The starting design is a helical minibinder of 86 residues. Its target is a flavodoxin-like domain-containing protein from Mycobacteriaceae, possibly a single domain of it.

Target: MKPTVATATPTPRQTGHRPQDRDHATPYKLIVLAPDAAEAVSAAGGLVVDALRAGWRVAIYLESETHVRALEILGATGHALPATFDTESHRPDAVLFAAPMYQRHRGVRRFIADTTRLHGVDVAVWGGTWPAATASVSEFEHRLSSAACAFKHYALKAADTEAPSSTKEVFTGRFHRLIEIEPALPD

Starting design: MSEVEEAAEYFVERYKNIIKSSKEEGVDPEEANETVSNLFRRWLRALKKDGNSEFAIRFLKALARKASGDDDTKKAVRKLVEKFTQ

Folding the sequences together gives this model.
């Protein structure tokens, strides 16, 4: 299965065309919004490991900070969900969120709307449908590396979770950068 | 043990990417190394506190094997492993 290619033409992040933006010389940033650590690990823990391996910075924001040690096993840090996000200071390159987070938090709805207007920023949901009837959304299936499987397994154990072990994590949204994390496709 | 070996390779690659990114941002090399050391410390401590000490031990052994070269990344990883096996 091939990754779905996003249709947007973003401003180039690293290769030679950065008109006035020195910030694209910094690591890419992934923001994850989830109810708690167990759900973040279950839905996106493998992608978090593989993103960290690829040099991304990852920040995970939670309604409940129970079992945040599970996120440390992935190599990430969990934070309390703020009432509002400051996108001007901490612009993400990708945002993944659980559908209930969008439904329950006005600050999340505003953040997703603002981020969706940015060019070249991935915005995707799990655990529900894309929240707006916008034009181009697609499904992205991340296949976990063996390292990601191992760390996810131990993180799920730390979160006291019986979530099914899976070699795939699935998201719906717009994709520009996250598809670059995938391992080489088999021939 | 392919999962532990792949996890060790993952750490070396992540270390390399963090150091590269820090250099591009103009961060002092010693500060960048301390940042990685602190992340590694927290990671291993979380595994050990959650009862995954066997995996942590196997992981450290695999890292020691992966760090047996002369490049700067492997030397830094070797110093890190020695720090956590004292």
């Amino acid at each position: 299965m091939k990754p779905t290619v996003a249709t947007a033409t973003p401003t180039p992040r690293q290769t030679g065309h950065r008109p006035q933006d020195r910030d694209h010389a910094t690591p890419y940033k992934l923001i994850v919004l989830a109810p708690d650590a167990a759900e973040a690990v279950s839905a996106a823990g493998g992608l978090v490991v593989d993103a960290l391996r690829a040099g991304w910075r990852v920040a995970i924001y939670l309604e409940s900070e129970t079992h945040v040690r599970a996120l440390e096993i992935l190599g990430a840090t969990g934070h309390a969900l703020p009432a509002t996000f400051d996108t001007e200071s901490h612009r993400p390159d990708a945002v993944l969120f659980a559908a209930p987070m969008y439904q329950r938090h006005r600050g999340v709805r505003r953040f997703i709307a603002d981020t969706t207007r940015l060019h070249g920023v991935d915005v995707a949901v799990w655990g529900g449908t894309w929240p707006a009837a916008t034009a181009s959304v697609s499904e992205f299936e991340h296949r976990l590396s063996s390292a990601a499987c191992a760390f996810k397994h131990y993180a799920l154990k730390a979160a006291d979770t019986e979530a099914p072990s899976s070699t795939k994590e699935v998201f719906t949204g717009r994709f520009h950068r996250l598809i670059e994390i995938e391992p080489a496709l088999p021939d | 043990m392919s999962e532990v070996e792949e996890a060790a390779e993952y750490f070396v690659e992540r270390y390399k990417n963090i150091i590269k990114s820090s250099k591009e941002e103009g961060v002092d090399p010693e500060e960048a190394n301390e940042t990685v050391s602190n992340l590694f410390r927290r990671w291993l401590r979380a595994l050990k506190k959650d009862g995954n000490s066997e995996f942590a031990i196997r992981f450290l052994k695999a890292l020691a094997r992966k760090a047996s070269g002369d490049d700067d990344t492997k030397k830094a990883v070797r110093k890190l492993v020695e720090k956590f096996t004292q």

The binder's first helix runs past target R53, G75 and F151 and reaches R57 at its far end. Its second helix lies over target R69 and I73, while the following loop and third helix meet Y154. All structures and effects are computed predictions, untested in the lab. Each mutant is compared with the parent, the best design up to that point.

## Mutant 1: position 13

The swap is E to D at position 13, where the glutamate forms a salt bridge with target R53. Predicted binding is improved, and this mutant becomes the parent. D13 keeps the bridge and also rests against R53, while binder Y10 gains a hydrogen bond to the backbone of target V49. The shorter side chain may fit more snugly beside the arginine.

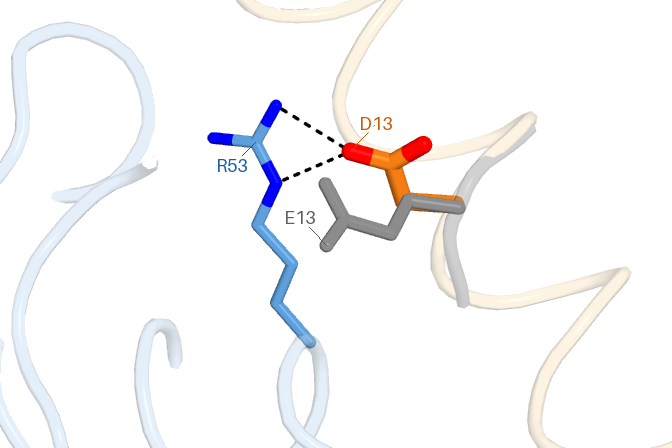
E to D at position 13 beside target R53, with the old side chain gray, the new one orange and the target blue. The close-ups each come from a single predicted structure, whose polar contacts are dashed; only those that persist from model to model count as bonds in the text.

## Mutant 2: position 14

Binder R14 lies against target L52 and G75 and hydrogen-bonds to the G75 backbone. With R to E at position 14, the modelled interaction gets much weaker, and no reliable pose emerges. Glutamate is shorter and cannot donate a hydrogen bond to a backbone carbonyl, which probably costs it this anchor.

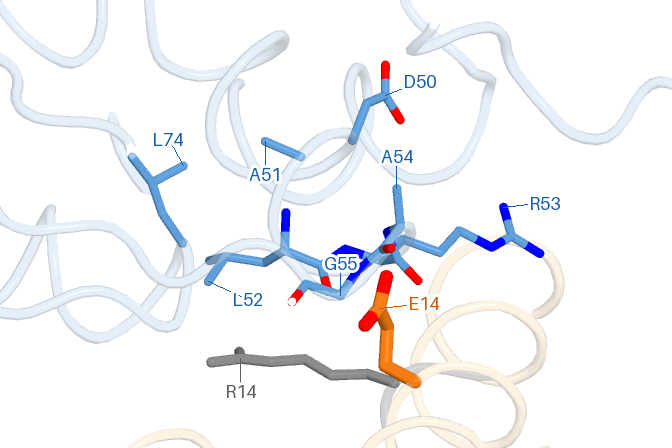
R to E at position 14, overlaid on the parent's pose near target L52, R53 and L74.

## Mutant 3: position 17

N to L at position 17 replaces an asparagine that hydrogen-bonds to the backbone of target R53 and touches G55. Predicted binding is greatly reduced, leaving the binder's placement uncertain. Leucine is similar in size but nonpolar, so the missing hydrogen bond is a likely cause.

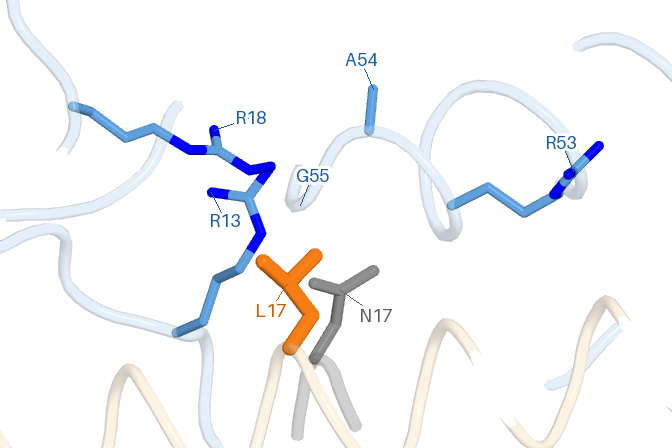
N to L at position 17, with target R53, A54 and G55.

## Mutant 4: position 25

In the parent, binder E25 touches target T26 and pairs with R57. The swap of E to M at position 25 makes the modelled interaction far weaker, with no dependable docking. Neutral methionine cannot form the salt bridge, which may secure this end of the helix.

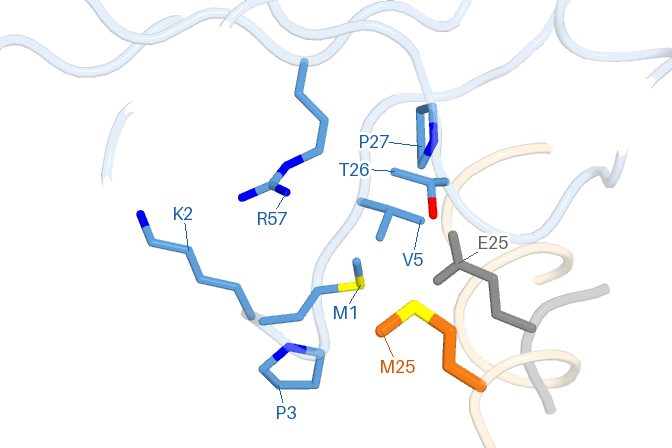
E to M at position 25, with target T26, P27 and R57.

## Mutant 5: positions 6 and 13

This mutant combines E to D at position 6 with D to R at position 13. Binder E6 contacts target S146 and A147, and D13 pairs with target R53. Predicted binding is sharply reduced, and the complex is poorly defined. Repulsion between the new arginine and R53 is plausible, although the two swaps are not separated here.

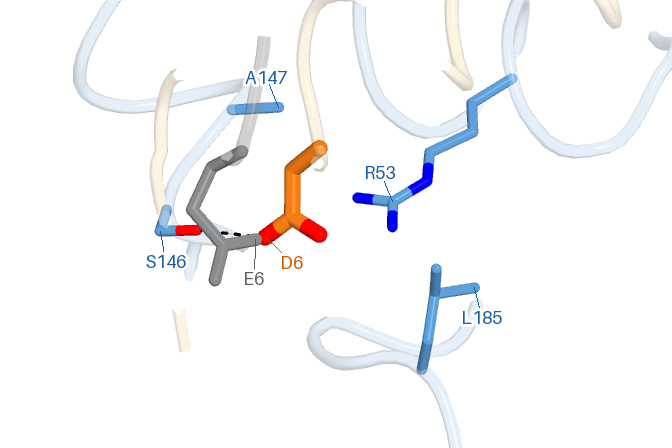
E to D at position 6, with target S146, A147 and R53.

## Mutant 6: positions 17 and 24

N to Q at position 17 comes with E to K at position 24. The asparagine bonds to the backbone of target R53, whereas the glutamate only grazes target A25. The modelled interaction gets much weaker and loses its clear pose. Glutamine may be too long for the backbone bond, but the charge reversal could also contribute.

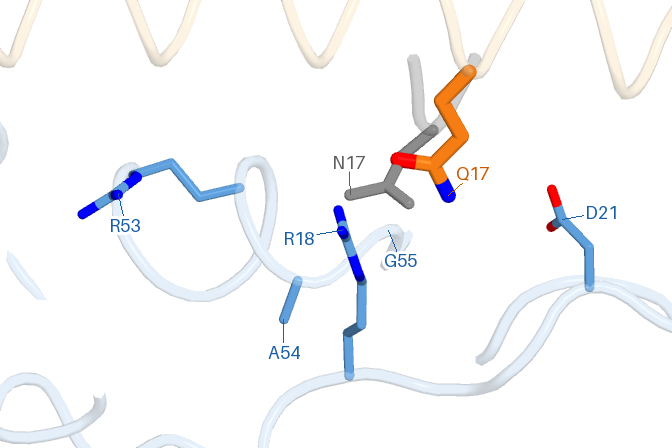
N to Q at position 17, with target R53, A54 and G55.

## Mutant 7: position 55

Binder F55, in the third helix, rests against target Y154. After F to M at position 55, predicted binding is greatly reduced and the binder has no settled position. Flexible methionine probably cannot reproduce the fit of a flat phenyl ring.

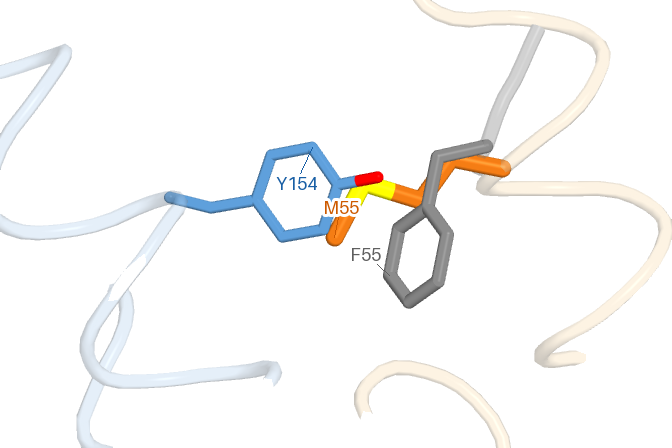
F to M at position 55, overlaid on the parent's pose beside target Y154.

## Mutant 8: positions 7 and 10

The swaps are A to S at position 7 and Y to L at position 10. Binder A7 touches target F151, while Y10 spans target V49, R53, A147 and F151 and bonds to the V49 backbone. The modelled interaction is far weaker, without a trustworthy pose. Losing tyrosine's ring and hydroxyl could strip a central patch, though the serine may share responsibility.

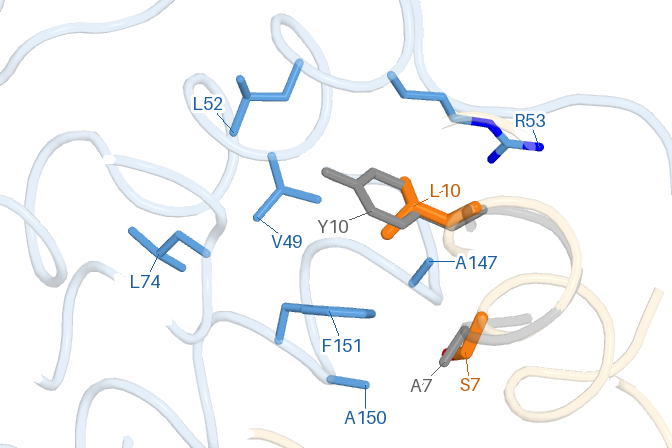
Y to L at position 10 and A to S at position 7, with target V49, R53, A147 and F151.

## Mutant 9: position 55

F to W at position 55 enlarges the ring that meets target Y154. Predicted binding is again much reduced, and no reliable arrangement appears. Since both methionine and tryptophan fare poorly, the site seems to need phenylalanine's particular size and shape.

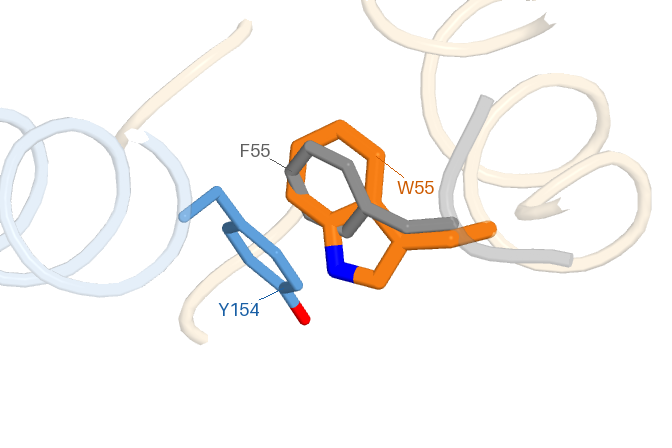
F to W at position 55, overlaid on the parent's pose beside target Y154.

## Mutant 10: positions 6 and 55

Here E to S at position 6 accompanies F to L at position 55, altering the contacts with target S146 and A147 and with target Y154, respectively. The modelled interaction weakens greatly, and the docking is uncertain. This agrees with the earlier sensitivity of position 55, but neither swap is isolated.

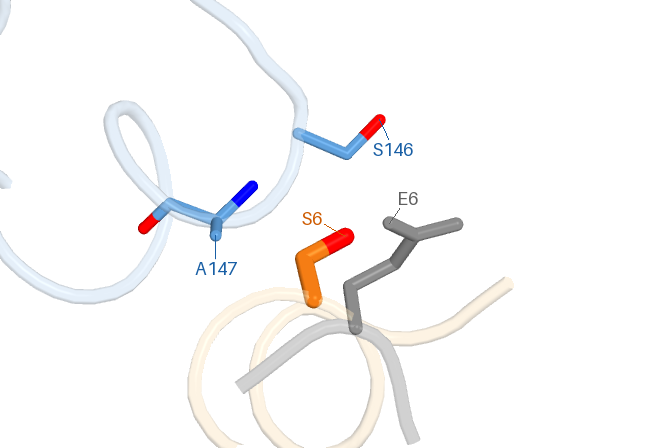
E to S at position 6, overlaid on the parent's pose near target S146 and A147.

## Mutant 11: position 17

N to Y at position 17 puts a ring where asparagine meets target G55 and the R53 backbone. The result is a large reduction in predicted binding, with no well-defined complex. Taken with leucine and glutamine, this suggests that the spot needs a short polar side chain.

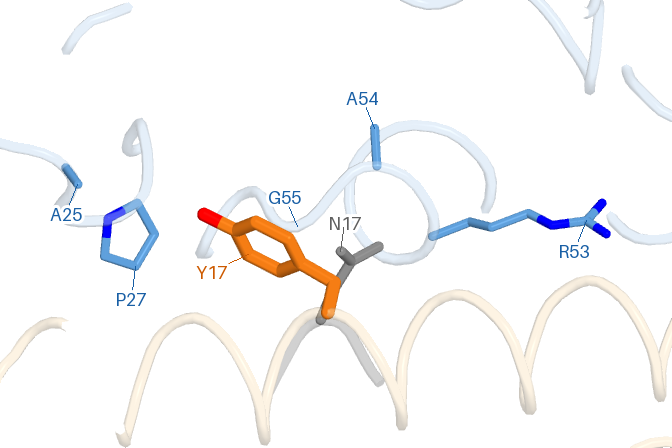
N to Y at position 17, overlaid on the parent's pose near target P27, R53 and G55.

## Mutant 12: position 43

Binder W43 contacts target I73 and F151 and hydrogen-bonds to the I73 backbone. With W to F at position 43, the modelled interaction gets stronger, and the swap is carried forward. F43 keeps both nonpolar contacts without the hydrogen bond, and binder A46 now reaches I73, although Y10 loses its bond to target V49. The smaller ring may let the second helix settle closer.

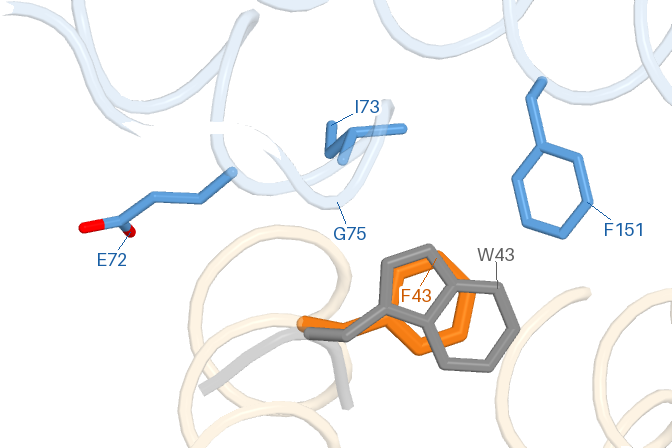
W to F at position 43, with target I73 and F151.

## Mutant 13: positions 9 and 13

This mutant pairs E to K at position 9 with D to I at position 13. Binder E9 only brushes target R53, while D13 lies against it and forms a salt bridge. Predicted binding is improved, so both swaps enter the parent. K9 makes no lasting contact, and I13 rests against R53. A close fit along the arginine may matter more than charge pairing, though neither swap can be credited alone.

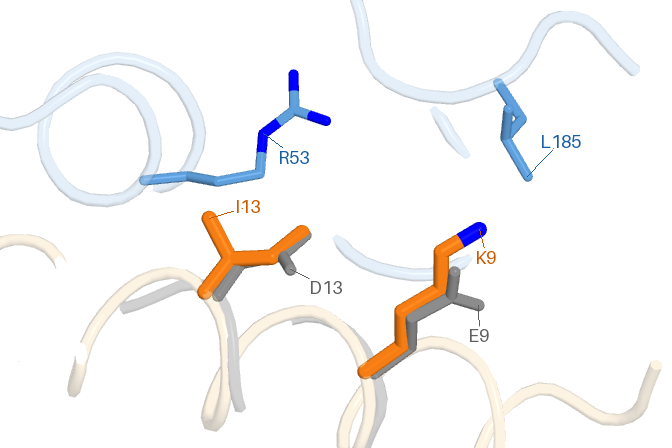
D to I at position 13 and E to K at position 9, with target R53 and L185.

## Mutant 14: positions 6 and 49

E to D at position 6 returns, now with K to E at position 49. Binder E6 touches target S146 and A147, and K49 lies against target R69. The modelled interaction strengthens, and this mutant becomes the parent. D6 hydrogen-bonds to S146, E49 forms a salt bridge with R69, and binder F59 gains contact with target F151. Replacing like charges with an ion pair may help, but the contributions are not separated. Because D6 is tolerated here, R at position 13 looks the likelier problem in mutant 5.

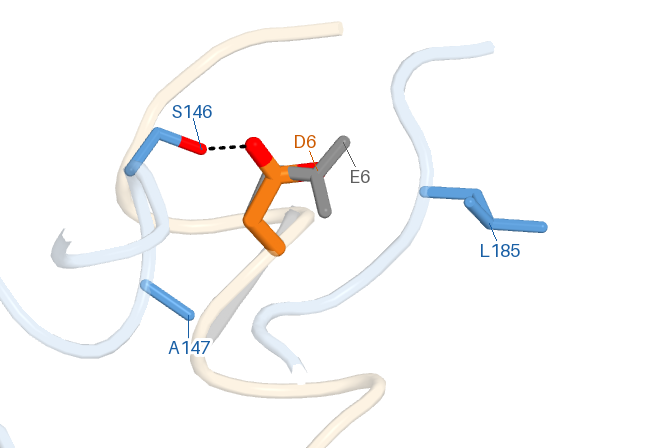
E to D at position 6, with target S146 and A147.

## Mutant 15: positions 7 and 20

A to S at position 7 is joined by K to E at position 20. The alanine touches target F151, while the lysine has no consistent partner on the target. Predicted binding is reduced. S7 only skims target A147, A150 and F151, and E20 stays clear of the target. Binder L47 loses target I73 and binder F59 loses F151, suggesting a loosened nonpolar patch, to which either swap could contribute.

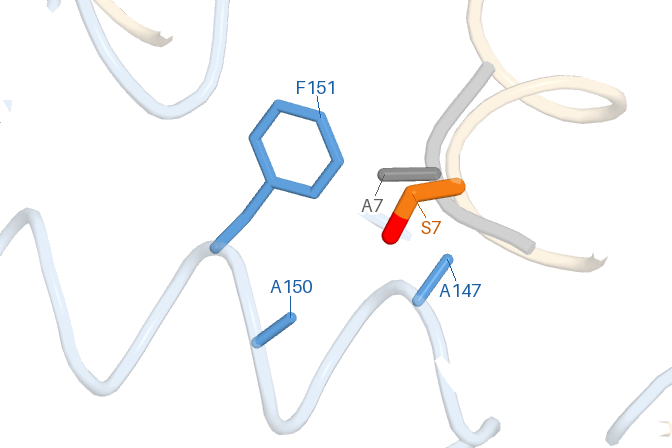
A to S at position 7, with target A147, A150 and F151.

## Mutant 16: position 7

A to S at position 7 is now tested alone, again replacing the methyl group that meets target F151. The modelled interaction gets weaker. S7 still touches F151, but binder F59 no longer does. A hydroxyl probably suits this tight, nonpolar spot poorly.

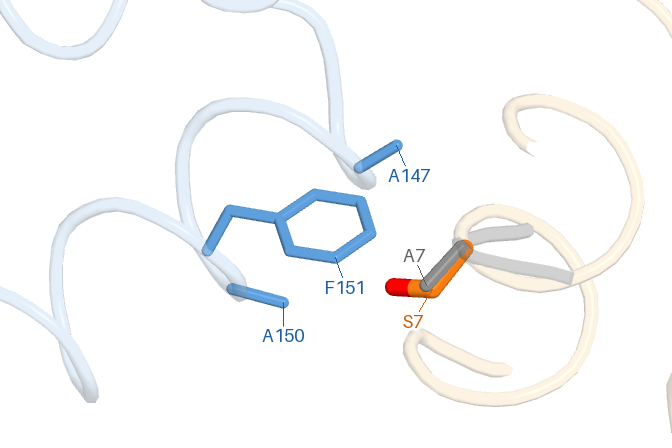
The single swap of A to S at position 7, with target A147, A150 and F151.

## Mutant 17: positions 7 and 59

A to Q at position 7 and F to M at position 59 change two residues that both contact target F151. Predicted binding is greatly reduced. Q7 reaches target A147, A150 and F151, while M59 hardly meets F151. Binder F11 and F55 gain contact with F151, but binder E3 loses target A150, and D6 and Y10 lose target A147. Glutamine may wedge the first helix away, although the lost ring could matter too.

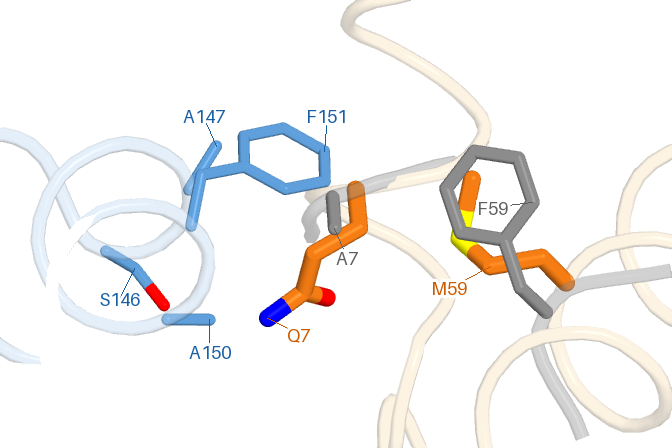
A to Q at position 7 and F to M at position 59, with target A147, A150 and F151.

## The final design

The best design is mutant 14, which carries D6, K9, I13, F43 and E49. Its predicted binding is greatly improved over the start, and its interface is modelled with confidence.

Final design: MSEVEDAAKYFVIRYKNIIKSSKEEGVDPEEANETVSNLFRRFLRALKEDGNSEFAIRFLKALARKASGDDDTKKAVRKLVEKFTQ

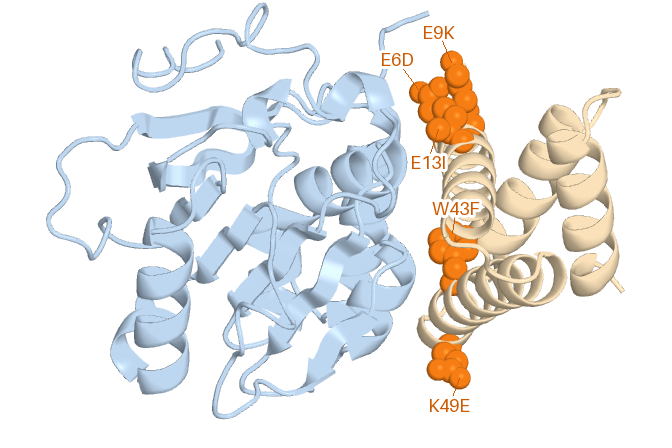
The final complex, with the target pale blue, the binder pale orange and the side chains that differ from the start as orange spheres.

## What the predictions favor

The predictions favor close nonpolar packing over target I73, F151 and Y154. On the binder, this means a small alanine at position 7 and phenylalanine at 43 and 55. Y10 and F59 also appear worth keeping, though each was changed only alongside another residue.

Around that patch, the modelled interface depends on binder R14 and N17 for hydrogen bonds to the target backbone, and on E25 opposite target R57. The favored design also sets E49 and D50 against target R69, D6 beside target S146, and a compact residue at position 13 against target R53, where aspartate and isoleucine both appear in improved mutants.

The predictions argue against polar side chains at position 7, a negative charge at 14, a nonpolar or bulky residue at 17, loss of the charge at 25, and a flexible chain or larger ring at 55. A positive charge at 13 is probably also best avoided.